Scientist: The surface this binder covers lies near the C-terminus of a ferritin from Bacillota, an iron-storage protein, where a loop joins two helices. The binder is a 63-residue miniprotein.

The target sequence is MISKQLAEALNTQMNFEFDSANLYLSMSAFAEGKNYPGAAHWFRKQVHEEQEHAMKMYKYLVSVGEKVTIKGMPDPETEFAGYVDLFKKALEHERIVTSRINNLIEIAQANKDFAANSFLQWFVDEQIEEEENLNNILDRLALTDNSAISIVMMDDRLASR

The starting binder is MLRSNIGGRWFEVDPDGGDDDNYDALKDLFYFMWNLFDDDDDDSREILRQARAAFRAFAALLQ

Folding the sequences together gives this model.
């Protein structure tokens, strides 16, 4: 049986995944306004992935017999310094998510909740990929000191996600 | 004119040449770096380092 502590923390994290989706939608809207259609598309794909992450936690909570509570979202950031800043801010956010997932693992282990620990491993692996993808985008842009030509090429690449 | 041999391939820019030719040279060097980016071996990492240095030198000459 899942601990009250872990069930509350998982429910909080499920709502935070919706916050992540909302942030990425805000980033997509900014990219559209600056005529970065590749980044806009890329962030819309992230919106759907974060919604799937939230639903994965929703389904787990239901499967372990917990009532799920949906809560309101804060307003996300809406202004960014430019193309590179979108991905820097996204990486910053994903590092916060990674820290939160690690905290859930700690709670699961402290309660000897092996089922939750197993369930959470998927999120551990997912966070490695999320941070790796954003780091690769930023590192490729940095090859030319974030030159205008590298931004154009990156945007074309991201449009095909 | 500035020339560099990087990984056996010659790249060059000429501040007295056409702007389109110099843009294409910078673009060719960027694509060269792009295609090496995922190669983890020591030779590819060194070639990438040299290509980055050449790009900076070329861009500085053309400013």
């Amino acid at each position: 049986m899942i601990s009250k502590q872990l069930a509350e923390a998982l429910n909080t994290q499920m709502n935070f995944e919706f916050d992540s989706a909302n942030l990425y939608l805000s980033m997509s809207a900014f990219a559209e306004g600056k005529n970065y259609p590749g980044a806009a598309h890329w962030f819309r794909k992230q919106v759907h992935e974060e919604q799937e992450h939230a639903m994965k936690m929703y389904k787990y909570l239901v499967s372990v017999g917990e009532k799920v509570t949906i809560k309101g979202m804060p307003d996300p950031e809406t202004e960014f310094a430019g193309y590179v800043d979108l991905f820097k801010k996204a990486l910053e956010h994903e590092r916060i998510v990674t820290s939160r997932i690690n905290n859930l693992i700690e709670i699961a282990q402290a309660n000897k909740d092996f089922a939750a620990n197993s369930f959470l491993q998927w999120f551990v692996d997912e966070q490695i990929e999320e941070e790796e993808n954003l780091n690769n985008i930023l590192d490729r842009l940095a090859l030319t000191d974030n030159s205008a030509i590298s931004i154009v090429m990156m945007d074309d690449r991201l449009a095909s996600r | 004119m500035l020339r560099s041999n990087i990984g056996g391939r010659w790249f060059e820019v000429d501040p007295d040449g056409g702007d389109d030719d110099n843009y294409d040279a910078l673009k060719d060097l960027f694509y060269f770096m792009w295609n090496l980016f995922d190669d983890d071996d020591d030779d590819s990492r060194e070639i990438l380092r040299q290509a980055r240095a050449a790009f900076r030198a070329f861009a500085a000459l053309l400013q």

Colleague: Nothing here is measured in a lab: the structures are computed, and each effect is judged by how a prediction model rates the interface. Every mutant is made from, and compared with, the incumbent, the best design so far. Mutations are always in the binder, and residues numbered above 63 belong to the target.

Scientist: What does Phe37Asn do, in the binder's first helix?

Colleague: Predicted binding is unchanged. A small amide replaces a hydrophobic ring, but neither this mutant nor the starting design settles convincingly on the target, so there are no dependable contacts to compare.

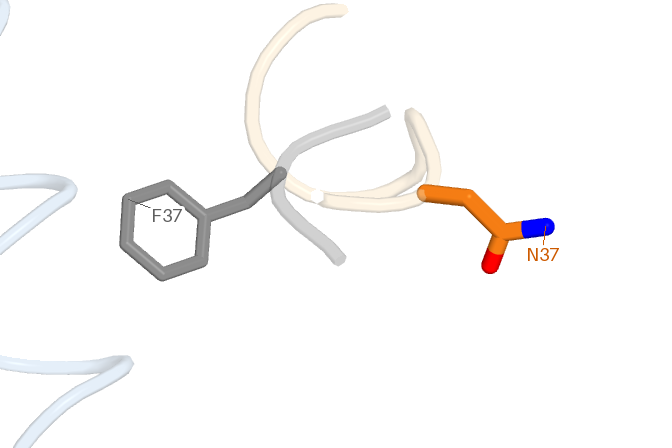
Phe37Asn, with the old binder overlaid on the new pose and no target residue near enough to draw; close-ups show old side chains in gray, new ones in orange and target residues in blue. Here and below, any dashes link polar atoms that lie close in one sampled model; the text follows the consensus of the predictions, so the two can differ.

Scientist: And Lys27Asp/Arg56Asn, with one mutation in each helix?

Colleague: The pair is predicted to be tolerated. It removes two positive charges and adds a negative one, yet the binder's placement stays uncertain.

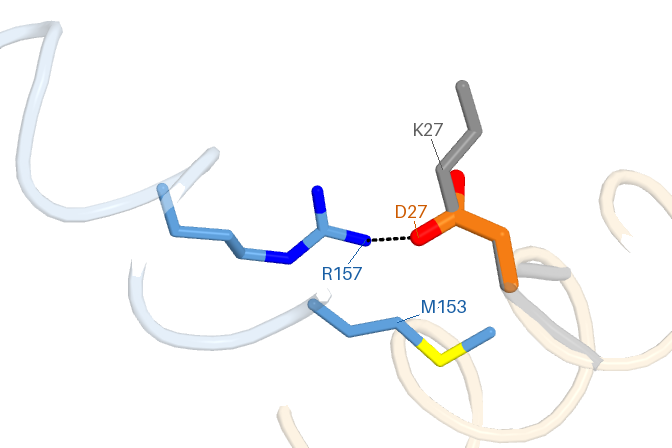
Lys27Asp near target Met153 and Arg157, with the old binder overlaid on the new pose.

Scientist: How about Arg52Leu/Arg56Tyr, both in the second helix?

Colleague: The modelled interface holds about level. Leucine and tyrosine offer more nonpolar surface than the arginines, but no reliable binding mode emerges.

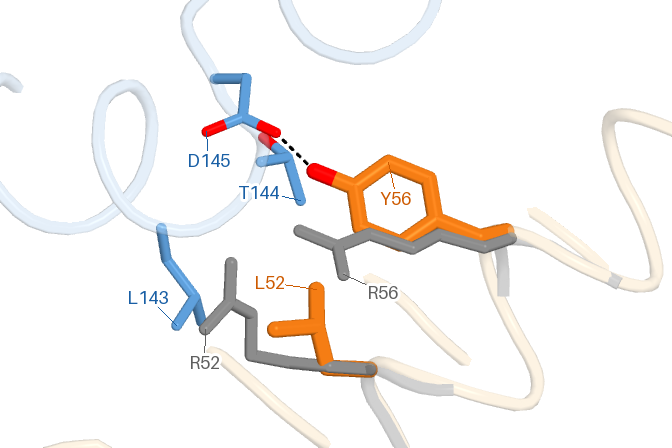
Arg52Leu/Arg56Tyr near target Leu143, Thr144 and Asp145, with the old binder overlaid on the new pose.

Scientist: What happens with Phe55Met, in that same helix?

Colleague: Predicted affinity decreases. Methionine keeps the hydrophobic character but trades a rigid ring for a flexible chain. With both poses uncertain, I can't trace the loss to a contact.

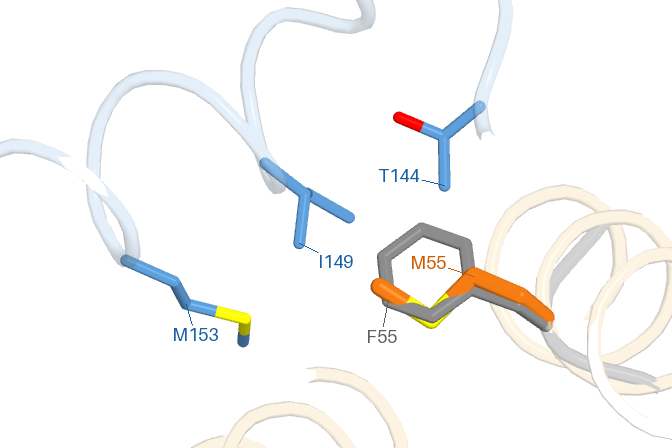
Phe55Met near target Thr144, Ile149 and Met153, with the old binder overlaid on the new pose.

Scientist: What about Tyr31Arg/Arg52Met?

Colleague: That is predicted to be harmful. The first helix gains a positive charge and the second loses one. Either could be responsible, and there is no trustworthy pose to consult.

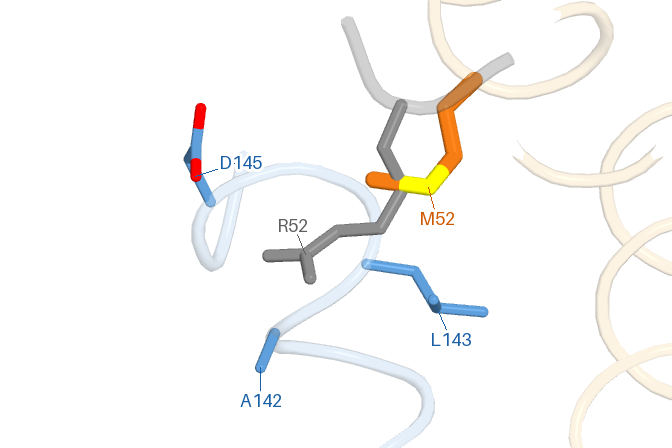
Arg52Met near target Ala142, Leu143 and Asp145.

Scientist: Back at position 55, how does Phe55Leu fare?

Colleague: The modelled interface deteriorates. Like methionine, leucine is hydrophobic and smaller than phenylalanine, so hydrophobicity alone seems insufficient here. That is only an inference, since the docking remains unresolved.

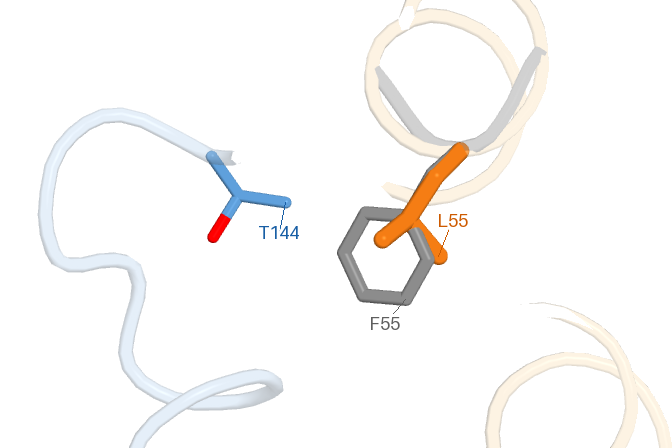
Phe55Leu near target Thr144, with the old binder overlaid on the new pose.

Scientist: And Phe30Gly/Arg52Tyr?

Colleague: Predicted binding is reduced. Glycine removes a large side chain and tends to destabilize helices, while tyrosine replaces a charge with a ring. No dependable contacts tell us which matters.

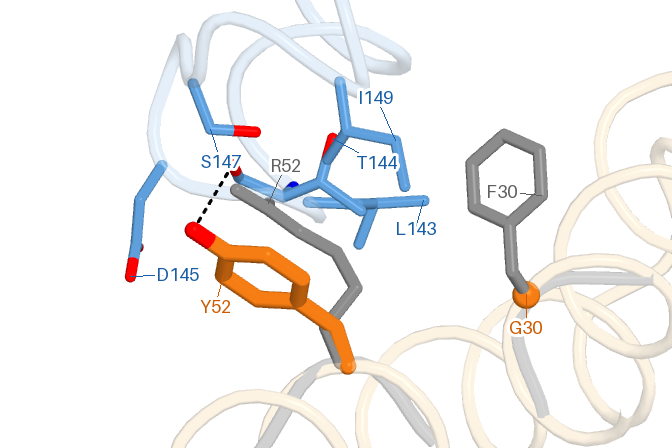
Phe30Gly/Arg52Tyr near target Leu143, Thr144, Asp145, Ser147 and Ile149, with the old binder overlaid on the new pose.

Scientist: What does a larger ring do in Phe37Trp?

Colleague: It is predicted to be harmless. Neither shrinking nor enlarging this side chain has made a clear difference, though a binder with no settled position may reveal little about its preferences.

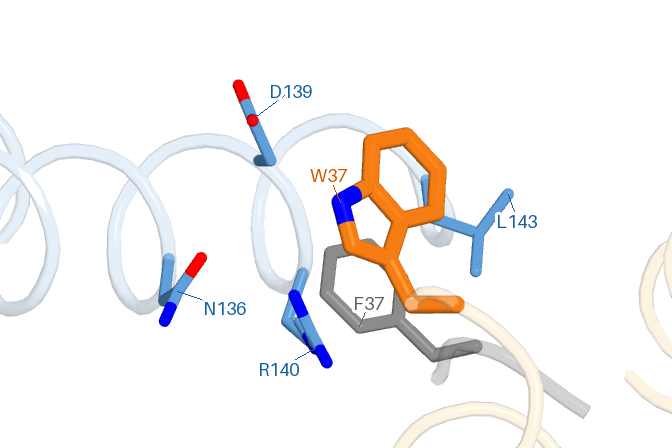
Phe37Trp near target Asn136, Asp139, Arg140 and Leu143.

Scientist: How does Tyr23Phe/Trp34Gln come out, both in the first helix?

Colleague: It is predicted to be damaging. Position 23 loses a hydroxyl and position 34 an entire indole ring. The latter is the bigger chemical change, but it isn't isolated, and the pose is still unreliable.

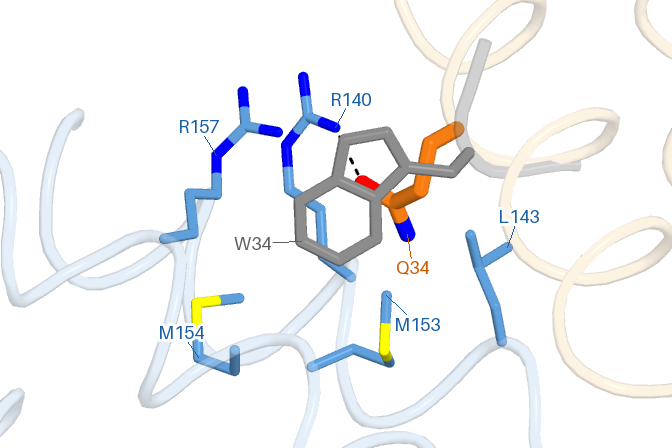
Trp34Gln near target Arg140, Leu143, Met153, Met154 and Arg157.

Scientist: And Phe30Leu/Trp34Phe?

Colleague: Predicted affinity stays about the same. Both side chains shrink while remaining hydrophobic, and the model still can't place the binder with confidence.

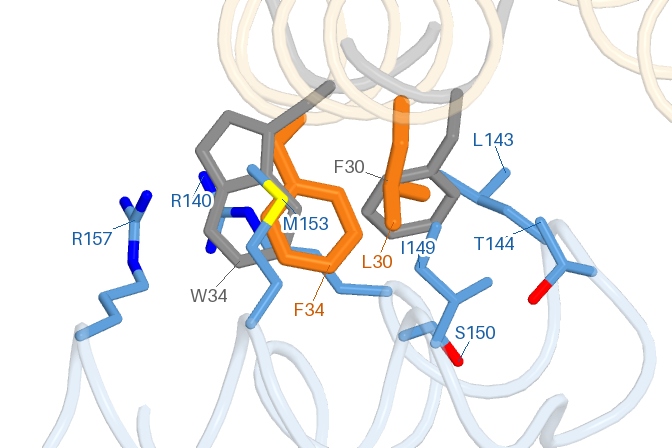
Phe30Leu/Trp34Phe near target Arg140, Leu143, Thr144, Ile149, Ser150, Met153 and Arg157.

Scientist: What about the charge reversal Arg56Glu?

Colleague: Predicted binding is unchanged. Reversing a charge usually matters when it has a steady partner, and none can be identified here.

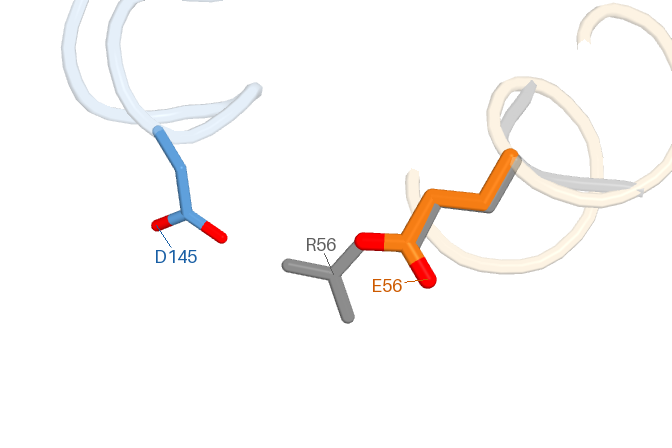
Arg56Glu near target Asp145, with the old binder overlaid on the new pose.

Scientist: Next door, what does Phe55Arg do?

Colleague: This one is predicted to be tolerated, unlike methionine and leucine, so a ring isn't strictly required. Perhaps arginine's reach and flat end group stand in for it, but the poses are too uncertain to check.

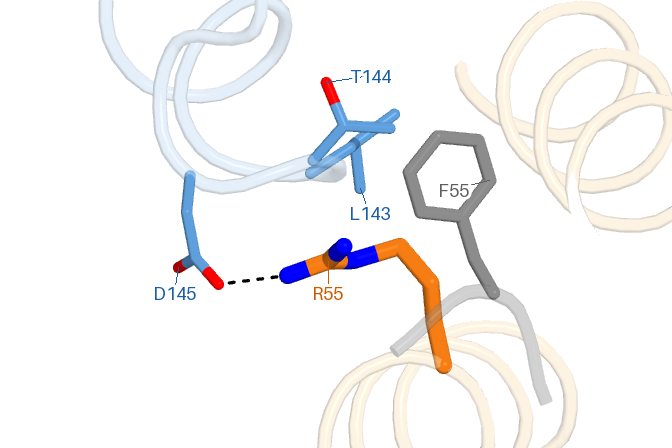
Phe55Arg near target Leu143, Thr144 and Asp145.

Scientist: How about Phe30Asn/Arg52Tyr?

Colleague: The modelled interface deteriorates, as it does with glycine at 30. Both mutants lose a hydrophobic side chain there, but both also carry Tyr52. Neither has a credible pose, so the cause stays open.

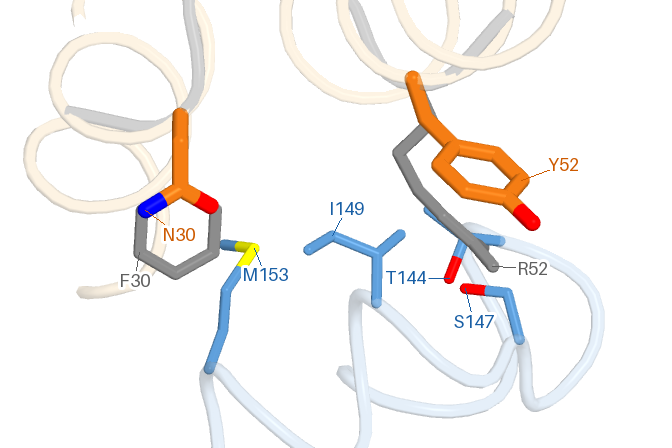
Phe30Asn/Arg52Tyr near target Thr144, Ser147, Ile149 and Met153, with the old binder overlaid on the new pose.

Scientist: And Leu48Arg, in the second helix?

Colleague: Predicted affinity decreases. A charge could be costly where leucine would be buried, though no reliable contacts confirm that. The starting design remains the incumbent.

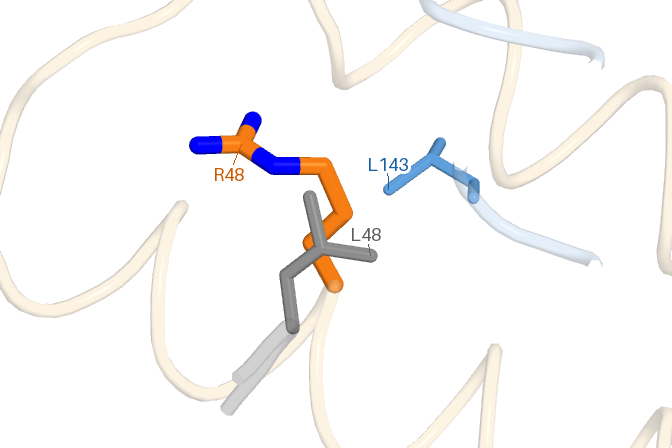
Leu48Arg near target Leu143.

Scientist: What happens with Tyr31Asp/Ala59Leu, one in each helix?

Colleague: The modelled interface improves greatly, and this mutant becomes the incumbent. The binder now takes a defined position, with its Asp31 forming a salt bridge to the target's Arg157. Its Leu59 only grazes the target's Ser147 and Ile149.

The charge pair is the more obvious explanation, since it could fix the first helix in place. But leucine adds hydrophobic surface as well, and neither mutation appears alone, so the credit belongs to the pair.

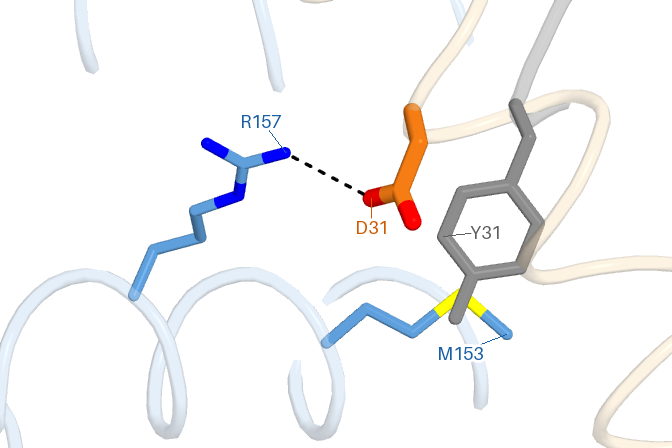
Tyr31Asp near target Met153 and Arg157.

Scientist: On that background, what does Phe37Met do?

Colleague: Predicted binding is sharply reduced. The binder's Phe37 rests against the target's Asn136, Asp139, Arg140 and Leu143, and methionine keeps all but Asn136.

Contacts shift elsewhere too. The binder's Arg52 loses its hydrogen bond to the backbone of Ala142, Leu26 leaves Ile149, and Met33 moves from Thr144 to Leu143. Its Phe30 picks up Thr144, and Phe55 picks up Ile149. I infer that the ring helps seat the whole binder. Asparagine and tryptophan are tolerated at 37 in the starting design, but that has no defined pose to lose. Phe37 stays.

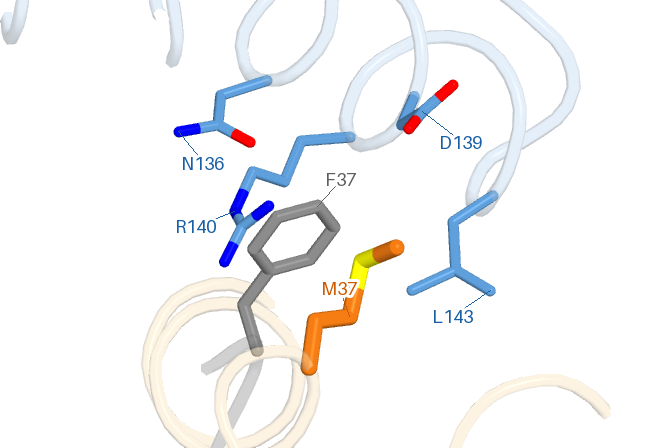
Phe37Met near target Asn136, Asp139, Arg140 and Leu143.

Scientist: And Phe55Trp, in the second helix?

Colleague: It is predicted to be advantageous, and it becomes the incumbent, carrying Asp31 and Leu59 along. Phenylalanine touches only the target's Thr144. Tryptophan keeps that contact, adds a hydrogen bond to the backbone of Thr144, and spreads over Ile149, Ser150 and Met153.

The gain comes despite the binder's Leu26 losing Ile149 and its Phe30 losing Met154. The indole probably suits this spot because it combines a broad nonpolar face with an NH donor. Arginine also has reach and donors, whereas methionine and leucine lack a side-chain donor. That fits their outcomes, although those come from uncertain poses.

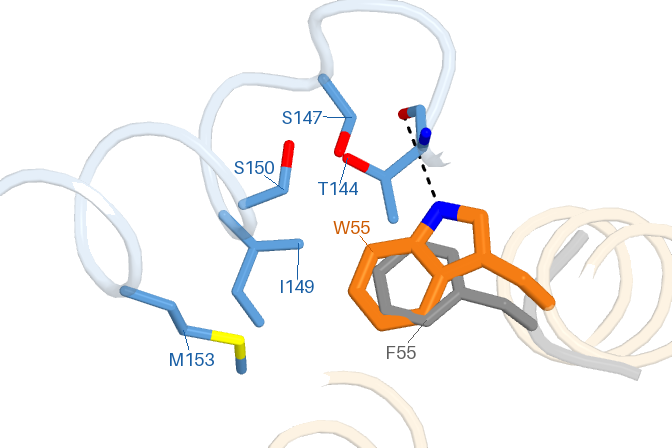
Phe55Trp near target Thr144, Ser147, Ile149, Ser150 and Met153.

Scientist: What about Trp34Met/Asp40Gly, in the first helix and the loop after it?

Colleague: Predicted affinity decreases, so the incumbent stands. The binder's Trp34 lies against the target's Arg140, Met154 and Arg157 and makes a backbone hydrogen bond with Arg140. Methionine still touches both arginines but loses Met154 and that bond. The binder's Phe30 gains contacts with Thr144, Met154 and Arg157, evidently without making up the difference.

Position 40 has no lasting contact with the target either way. The lost ring is a plausible cause, as aromatic faces pair well with arginine, but glycine could also loosen the loop.

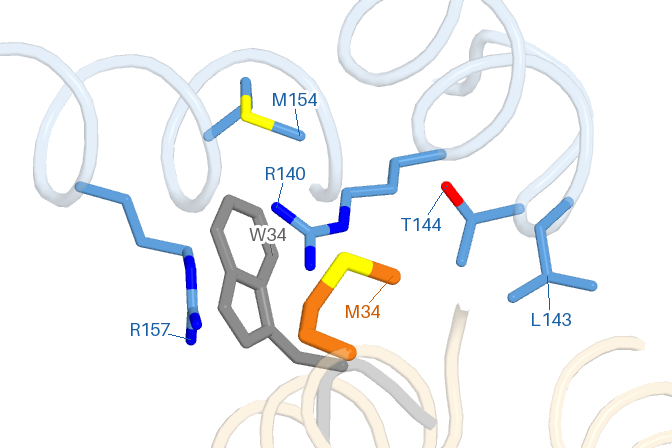
Trp34Met near target Arg140, Leu143, Thr144, Met154 and Arg157.

Scientist: Which design is best overall?

Colleague: The one carrying Tyr31Asp/Phe55Trp/Ala59Leu. Its predicted binding is greatly improved over the start, and the model is confident about its interface.

Its sequence is MLRSNIGGRWFEVDPDGGDDDNYDALKDLFDFMWNLFDDDDDDSREILRQARAAWRAFLALLQ

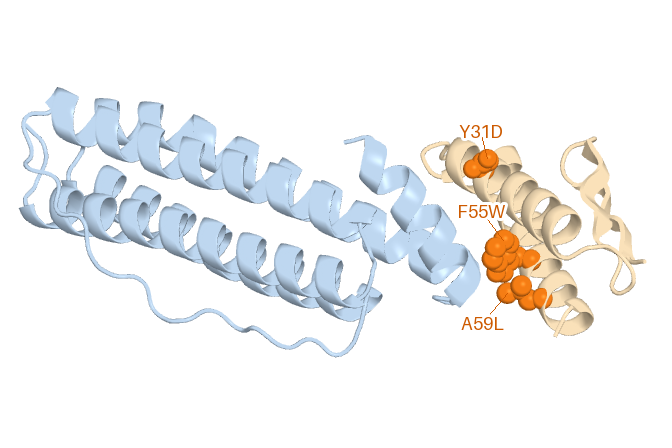
The whole final complex, with the target in pale blue, the binder in pale orange and the side chains that differ from the start as orange spheres.

Scientist: So what does this target want from a binder?

Colleague: The predictions favor large, mostly aromatic side chains over its nonpolar patches. The binder's Phe37 covers the target's Leu143 and nearby helix residues, Trp34 spans Arg140, Met154 and Arg157, and Trp55 reaches from the backbone of Thr144 to Ile149 and Met153. In support, Tyr23, Lys27 and Phe30 gather around Met153, Met33 meets Thr144, and Leu48 meets Leu143.

They also favor complementary charges around that patch. The binder's Asp31 pairs with Arg157 and its Asp38 with Arg140. Its Arg52 and Arg56 both pair with Asp145, and Arg52 also hydrogen-bonds to the backbone of Ala142 and Leu143. These are features of the final model whose separate contributions aren't established, and Asp31 is supported only together with Leu59.

Above all, the predictions argue against methionine at 37. With less certainty, they disfavor methionine or leucine at 55 and arginine at 48. Glycine or asparagine at 30, and glutamine or methionine at 34, also look unfavorable, though each comes with a second mutation. The favored binder keeps its broad rings, offers a hydrogen-bond donor at 55, and meets the target's charges with opposite ones.